Designing a nanobody against a DUF5130 family protein

How does a binder cover greasy side chains when charged ones sit right beside them? This largely helical site on a DUF5130 family protein from Actinomycetes mixes leucines with arginines, aspartates and amides. Burying a leucine is favorable, but burying a polar group costs energy unless it finds a partner.

Target sequence: MRSAPRHRRLQEAELMAPGSDFSRAQRLELQRSIDLGRQICGLGFGVFIGELPAGRESAEAAHARLADPAGAVLIAADPSARTIEIVTGTHAMRVLDDRSCELAVLAMKSSFEAGDLVGGVRDAVNLLAQRARAPRVMHQDEPA

Starting nanobody: EVQLVESGGGLVQAGGSLRLSCVASGITISGNVMAWYRQPPGNERDWVATILKDTLDYADSVKGRFTVSRDNAKNTLYLQMNSLEPEDTATYYCWDARFNIWGQGTLVTVSS

Folding the sequences together gives this model.
């Protein structure tokens, strides 16, 4: 078996759903959201939009391809299966609770139903980033 | 000129109630993920409540006492605070996920 999947930069881990066309502006907006989220909370954010034939297991495989999986959060959506998965690495899960991920999924479902995939991901990243801080992080004093 | 402006804070006796408002301008808040946070004097900012379309979530310390709601016609987010306790004393902030912006805050002081 080959070694662990080669990790790619977050931009390269961002995938589009098969048969979907995101404009260049939408791709840039996603990248800006990912970059901003890292600046706010120190976590890497990856976005995968495409087929997840094994559901969460497919999302976990995609998460493993991120540059630093332990400190990374993957937002994975399969529009045709109408599924959304959030996968947190081992360090990420210490600063993000399940409640925050559940809210992010609900926010994305609402935006996706309105036909706004990019906006849904942006809102989810912003919500997760603001809640990802340890209890002190949400209260300020987060080291830059 | 996107702006969130909180109001409705003030001094209230323990057991009392207050209703905070967060009026948005330059953006439409309908359907946005929004939240209330609070910062007690000399302490970190705490999450209080989140609203998205029809789903509400509350910090354990305020469940059953606080209610978040939104009036889309007035472009305003509300926080109804009942059964207030001295530990609810804080500056309360409104936050919008779409634009990642904060209001200036409104002070709530709960006296014994």
């Amino acid at each position: 078996m080959r070694s662990a999947p080669r990790h790619r930069r977050l931009q390269e881990a961002e995938l589009m759903a098969p048969g979907s066309d995101f404009s260049r502006a939408q791709r840039l907006e996603l990248q800006r959201s990912i970059d901003l989220g890292r600046q706010i909370c120190g976590l890497g954010f990856g976005v995968f939009i495409g087929e997840l034939p094994a559901g969460r297991e497919s999302a976990e495989a995609a998460h493993a391809r991120l540059a630093d999986p332990a400190g990374a959060v993957l937002i994975a959506a399969d529009p045709s299966a109408r599924t959304i998965e959030i996968v947190t690495g081992t360090h990420a899960m210490r600063v993000l609770d399940d409640r925050s991920c559940e809210l992010a999924v609900l926010a994305m479902k609402s935006s996706f139903e309105a036909g706004d995939l990019v906006g849904g991901v942006r809102d989810a990243v912003n919500l997760l980033a603001q809640r990802a801080r340890a209890p002190r992080v949400m209260h300020q004093d987060e080291p830059a | 000129e996107v702006q969130l402006v909180e109001s409705g804070g003030g001094l209230v006796q323990a057991g009392g109630s207050l209703r905070l408002s967060c009026v948005a301008s330059g953006i439409t808040i309908s359907g946005n993920v929004m939240a209330w946070y609070r910062q007690p004097p000399g302490n970190e900012r705490d999450w209080v409540a989140t609203i998205l379309k029809d789903t509400l979530d509350y910090a354990d310390s305020v469940k059953g006492r606080f209610t978040v709601s939104r009036d889309n016609a007035k472009n305003t987010l509300y926080l109804q605070m009942n059964s207030l306790e001295p530990e609810d004393t804080a500056t309360y902030y409104c936050w919008d996920a779409r634009f990642n912006i904060w209001g200036q805050g409104t002070l709530v002081t709960v006296s014994s």

Every structure and effect described here comes from computational prediction, not measurement. Residues are numbered sequentially along each chain, not by an antibody scheme. Each candidate carries substitutions in the nanobody and is compared with the parent, the best design so far.

1. Consider K53Y/D57G in CDR2, where Lys53 grazes target Ser110, and Asp57 forms a salt bridge with target Arg99 and rests against Leu103. Does it raise, lower, or preserve predicted binding? It lowers it sharply. No reliable binding pose emerges. Glycine cannot keep the salt bridge, a plausible cause, though the new tyrosine may also contribute.

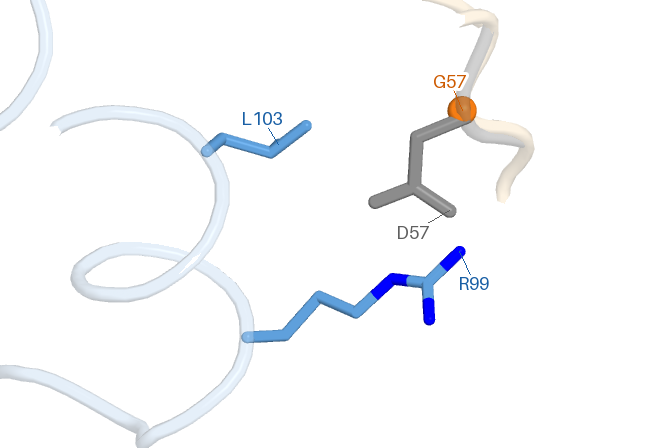
D57G is overlaid on the parent's pose near target Arg99 and Leu103, with the old residue gray, the new one orange and the target blue. The close-ups each come from a single predicted structure, whose polar contacts are dashed; the text follows the consensus of the predictions, so the two can differ.

2. Is predicted binding better after T50W/D57P, which replaces a threonine brushing target Leu103 and Arg131 and the aspartate paired with target Arg99? No, it is much worse. The nanobody shifts, its Trp50 meeting target Leu103 and Leu127 and its Glu44 reaching target Pro135, while Pro57 makes no lasting contact. The added packing apparently cannot offset the lost salt bridge and altered fit.

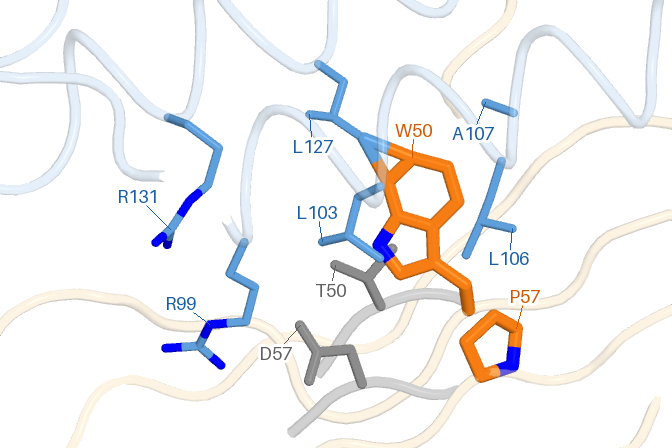
T50W/D57P is shown with target Arg99, Leu103, Leu127 and Arg131.

3. Does D57Y/A97G leave predicted binding unchanged, given that Asp57 pairs with target Arg99 and the backbone of CDR3's Ala97 hydrogen-bonds to target Asn126? No, it goes far down. The nanobody cannot be placed with confidence. Tyrosine lacks the negative charge, and glycine may loosen CDR3.

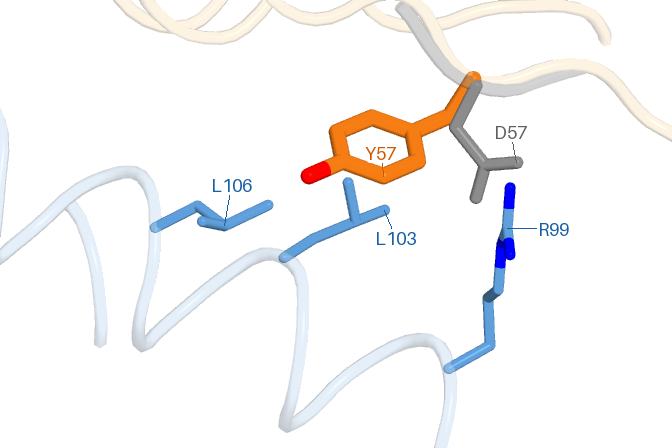
D57Y is overlaid on the parent's pose beside target Arg99, Leu103 and Leu106.

4. In CDR3, Trp95 lies against target Asn126, Leu127 and Gln130, while Arg98 sits near the like-charged target Arg122. Does the W95N/R98K variant lose predicted affinity? Yes, a great deal. Its pose is uncertain. Asparagine probably covers too little of the helix, and lysine retains the positive charge.

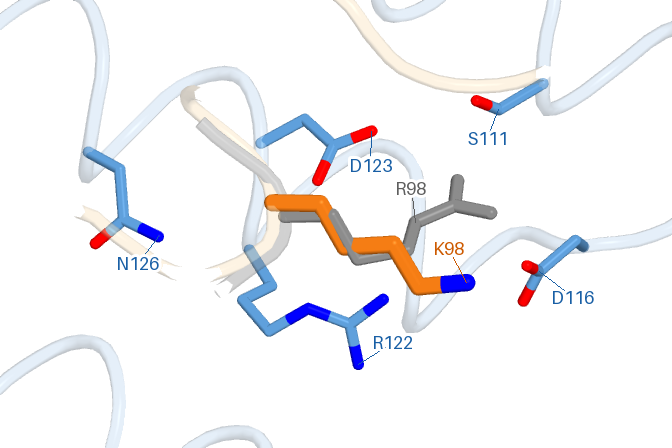
R98K appears with target Ser111, Asp116, Arg122 and Asp123.

5. Consider W95I/R98Y, replacing the ring over target Leu127 and the charge near target Arg122. Does modelled binding rise, fall or hold? It falls steeply. No convincing complex forms. Isoleucine is hydrophobic but may be a poor stand-in for a broad, flat ring, and any relief of charge repulsion fails to compensate.

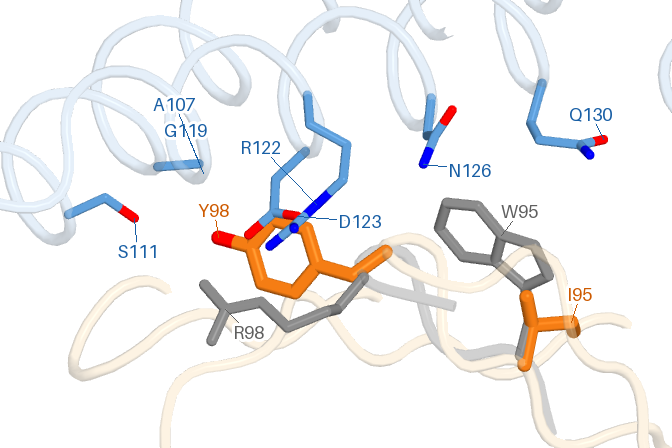
W95I/R98Y is overlaid on the parent's pose near target Arg122, Asp123, Asn126 and Gln130.

6. Is predicted binding better after T50N/D57S, which changes two CDR2 residues touching target Leu103, one of them also paired with target Arg99? No, it is far worse. The placement is unreliable. Both replacements are polar but neutral, suggesting that polarity alone does not replace the charge of the nanobody's Asp57.

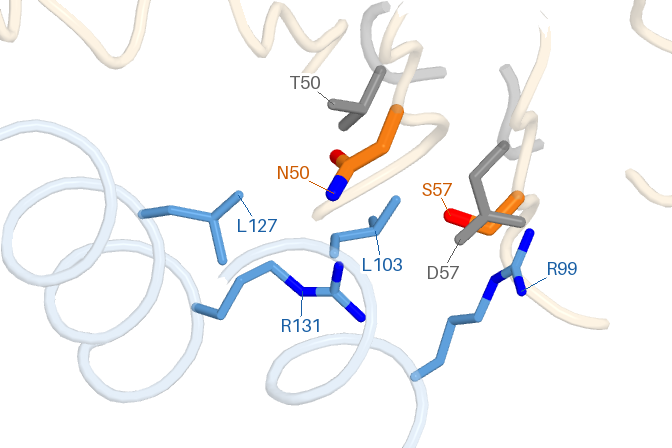
T50N/D57S is shown with target Arg99, Leu103, Leu127 and Arg131.

7. Does W95L/R98Y, again replacing the tryptophan on target Leu127 and the arginine beside target Arg122, leave computed binding unchanged? No, it drops heavily. No dependable pose is found. With the same tyrosine alongside, leucine fails as isoleucine does, so different branching appears to be no remedy.

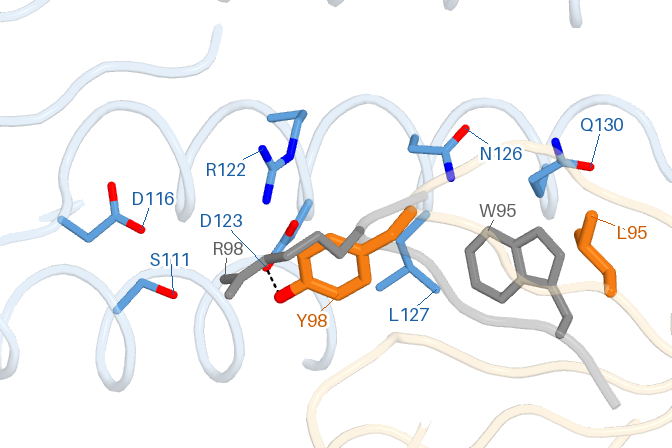
W95L/R98Y appears with target Asp116, Arg122, Asn126, Leu127 and Gln130.

8. Does the K53F/R98P variant, which replaces the lysine skimming target Ser110 and the arginine near target Arg122, lose predicted affinity? Yes, the loss is large. The pose is unresolved, and the old contacts do little to explain why. Proline might distort the CDR3 backbone.

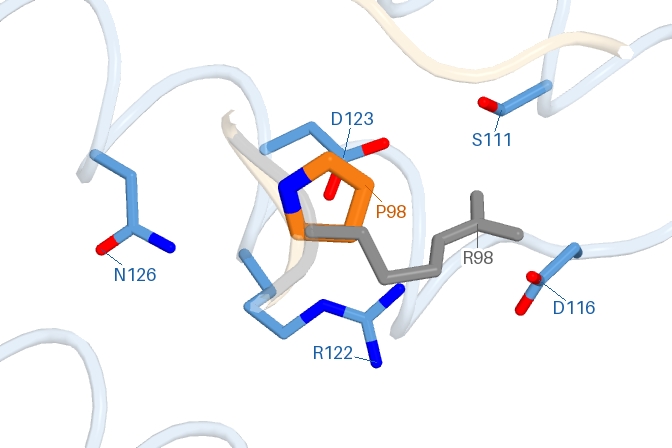
R98P is overlaid on the parent's pose among target Ser111, Asp116, Arg122 and Asp123.

9. Consider L52G/D57V, where Leu52 covers target Leu106 and Ala107, and Asp57 pairs with target Arg99. Does it raise, lower, or preserve predicted binding? It lowers it greatly. The nanobody finds no clear seat, plausibly because CDR2 gives up hydrophobic packing and a salt bridge together.

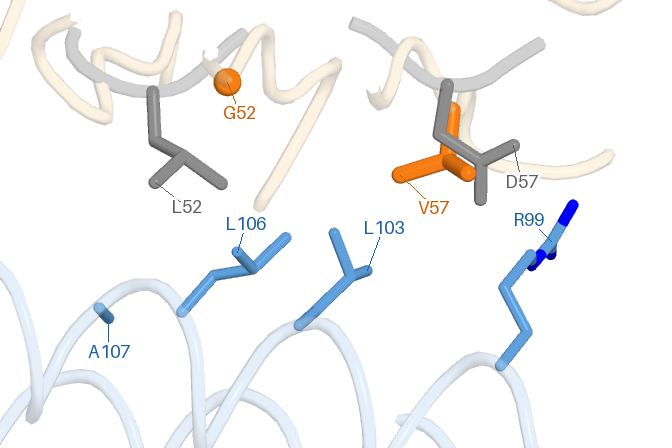
L52G/D57V is shown with target Arg99, Leu103, Leu106 and Ala107.

10. Is predicted binding better after L52V/D54S, which replaces the leucine on target Leu106 and Ala107 and a CDR2 aspartate with no lasting target contact? Better, yes, and this candidate becomes the parent. Val52 keeps both contacts, and framework Trp102 gains one with target Pro143. The compact valine may fit more comfortably, or shedding a charge may help the loop, but the two effects cannot be separated.

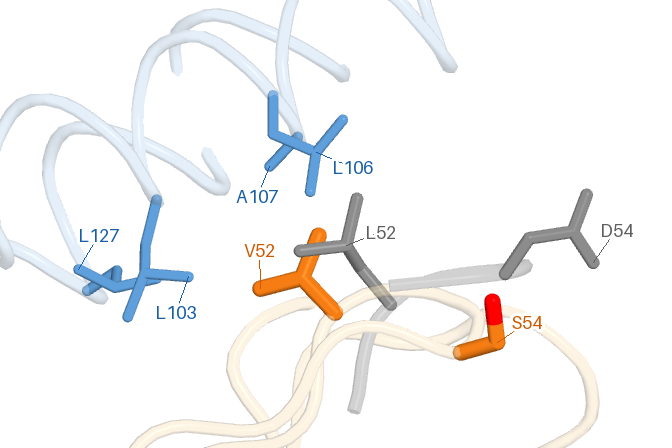
L52V/D54S appears with target Leu103, Leu106, Ala107 and Leu127.

11. Neither Asn32 in CDR1 nor Phe99 in CDR3 touches the target consistently. Does N32R/F99Y leave predicted binding unchanged? No, it goes up, and both substitutions join the parent. Arg32 makes no stable contact and Tyr99 only brushes target Arg122, but the pose shifts. Nanobody Arg98 escapes its repulsion with target Arg122, gaining a hydrogen bond to target Ser111 and a salt bridge with Asp116. Nanobody Val33 reaches target Asp123, while Trp102 leaves target Pro143. The benefit therefore seems indirect, and neither substitution can take sole credit.

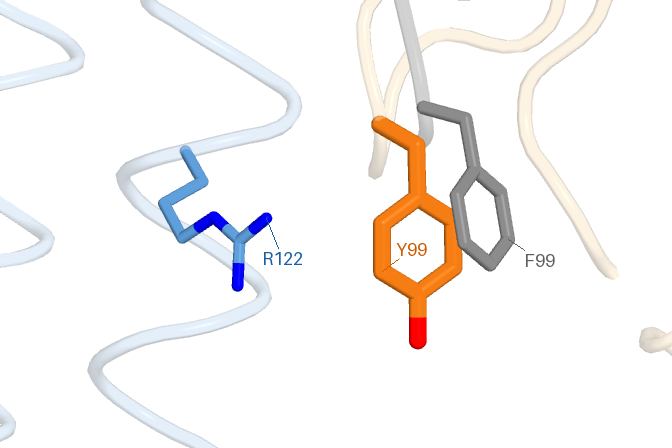
F99Y is shown beside target Arg122.

12. The backbone of nanobody Leu56 hydrogen-bonds to target Arg99, and Trp95 spans target Asn126, Leu127 and Gln130. Does the L56G/W95L variant lose predicted affinity? Yes, by a wide margin. Gly56 loses its hold, and Leu95 reaches only target Gln130. Nanobody Arg98 gains a backbone hydrogen bond to target Asn126, but Ala97 leaves target Asp123. A looser CDR2 and thinner coverage of the helix are likely causes.

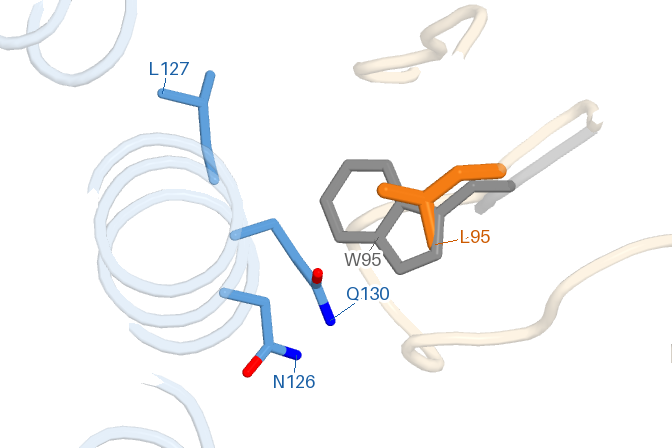
W95L appears with target Asn126, Leu127 and Gln130.

13. Consider W95E/A97E, replacing the tryptophan over target Leu127 and the alanine that now touches target Asp123 as well as Asn126. Does modelled binding rise, fall or hold? It falls sharply. No trustworthy pose remains. In the parent's arrangement, one carboxylate would face a leucine and the other an aspartate, both probably unfavorable.

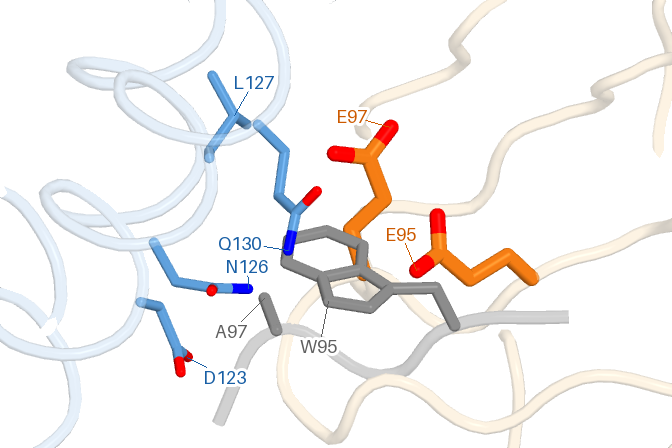
W95E/A97E is shown with target Asp123, Asn126, Leu127 and Gln130.

14. Nanobody Val52 now nestles among target Leu103, Leu106 and Ala107, while Trp95 covers target Leu127. Is predicted binding better after V52L/W95R? No, it is much worse. The complex is poorly defined. Since the starting design accommodates Leu52, the likelier cause is Arg95, which puts a charge where the aromatic ring packs.

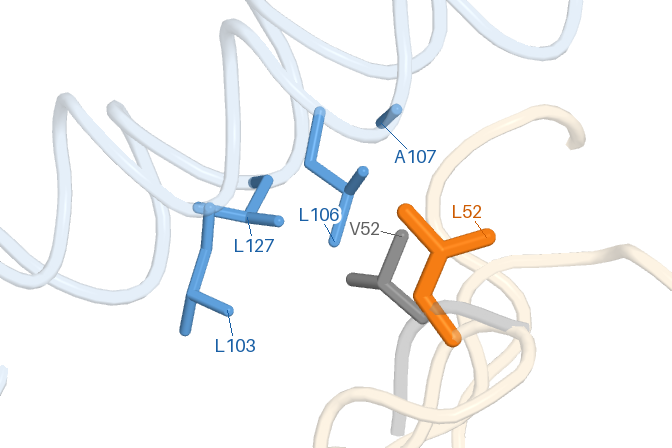
V52L is overlaid on the parent's pose near target Leu103, Leu106, Ala107 and Leu127.

15. Does V33K/W95T leave computed binding unchanged, given that CDR1's Val33 touches target Ala107 and Asp123, and Trp95 lies over target Leu127? No, it goes far down. The nanobody has no settled position. Lysine may be too long for the valine's space despite the nearby aspartate, and threonine probably covers too little surface.

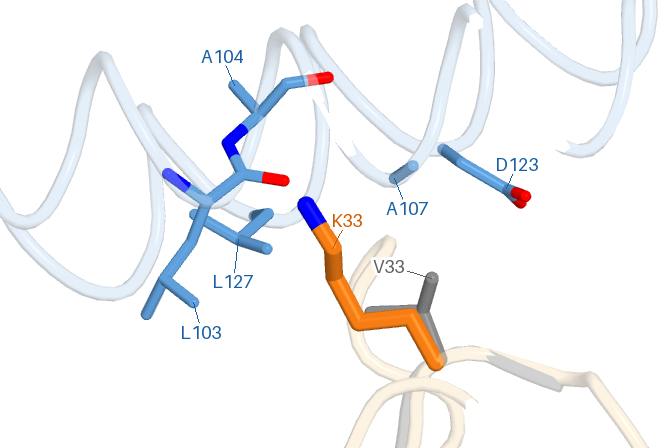
V33K is overlaid on the parent's pose near target Leu103, Ala107, Asp123 and Leu127.

16. Nanobody Leu56 and Ala97 make backbone hydrogen bonds to target Arg99 and Asn126 respectively, and the alanine also touches target Asp123. Does the L56M/A97L variant lose predicted affinity? Yes, a great deal. Met56 keeps its bond, whereas Leu97 presses against target Asp123, Asn126 and Leu127 without one. Nanobody Val33 and Thr50 lose contact with target Asp123 and Leu103 respectively. Nanobody Arg98 loses its hydrogen bond to the target's Gly119 backbone and again nears the charge of Arg122. The larger leucine may wedge the surfaces apart, gaining local contacts at the expense of others.

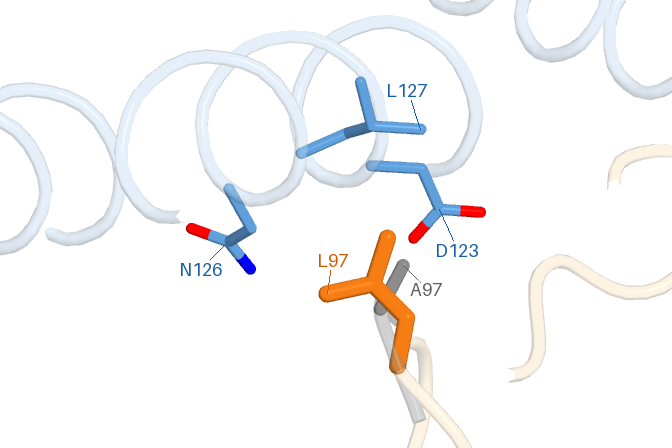
A97L appears with target Asp123, Asn126 and Leu127.

17. Consider T55Y/A97Q, where CDR2's Thr55 leans on target Leu106, and Ala97 meets target Asp123 and Asn126. Does it raise, lower, or preserve predicted binding? It lowers it greatly. No reliable arrangement emerges. Both replacements are bulkier, so crowding at either position is plausible.

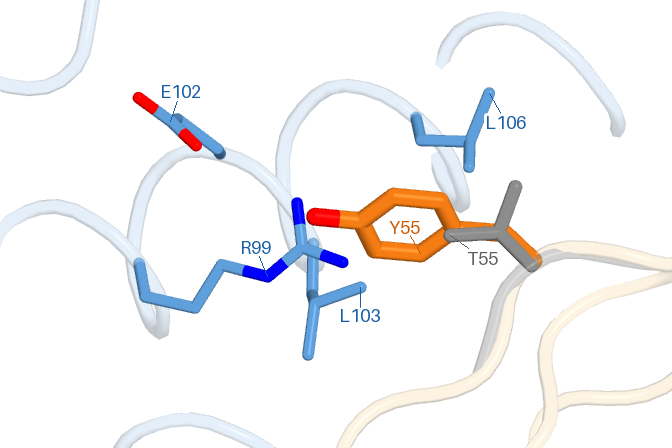
T55Y is overlaid on the parent's pose beside target Arg99, Glu102, Leu103 and Leu106.

The best design is candidate 11, which carries N32R/L52V/D54S/F99Y. It is predicted to bind far better than the starting nanobody, with a confidently modelled interface.

Final sequence: EVQLVESGGGLVQAGGSLRLSCVASGITISGRVMAWYRQPPGNERDWVATIVKSTLDYADSVKGRFTVSRDNAKNTLYLQMNSLEPEDTATYYCWDARYNIWGQGTLVTVSS

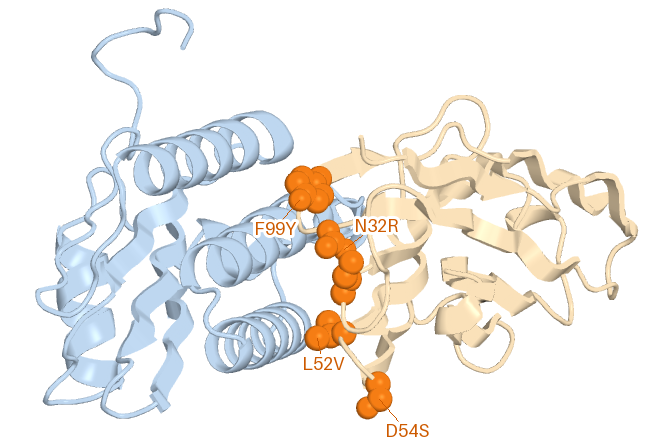
The final complex shows the target in pale blue, the nanobody in pale orange and the substituted side chains as orange spheres.

What does this target want from a binder? The predictions favor a broad aromatic ring at nanobody position 95, covering target Asn126, Leu127 and Gln130, and an aspartate at 57, which in the final model pairs with target Arg99 and Arg131. They favor compact hydrophobic residues at 33 and 52 around target Ala107, alanine at 97 with its backbone bonded to target Asn126, and an arginine at 98 that reaches target Ser111, Asp116 and Asp123. Framework Tyr37, Trp47 and Trp102 add packing around target Gln130 and Arg131.

The predictions argue against removing the charge at nanobody position 57, replacing the ring at 95, enlarging 97, or putting glycine or proline into the contacting loops. These are inferences, since every substitution is tested with a partner. The modelled gains come from keeping those central residues while making a conservative change at 52 and altering nearby loop positions that scarcely touch the target.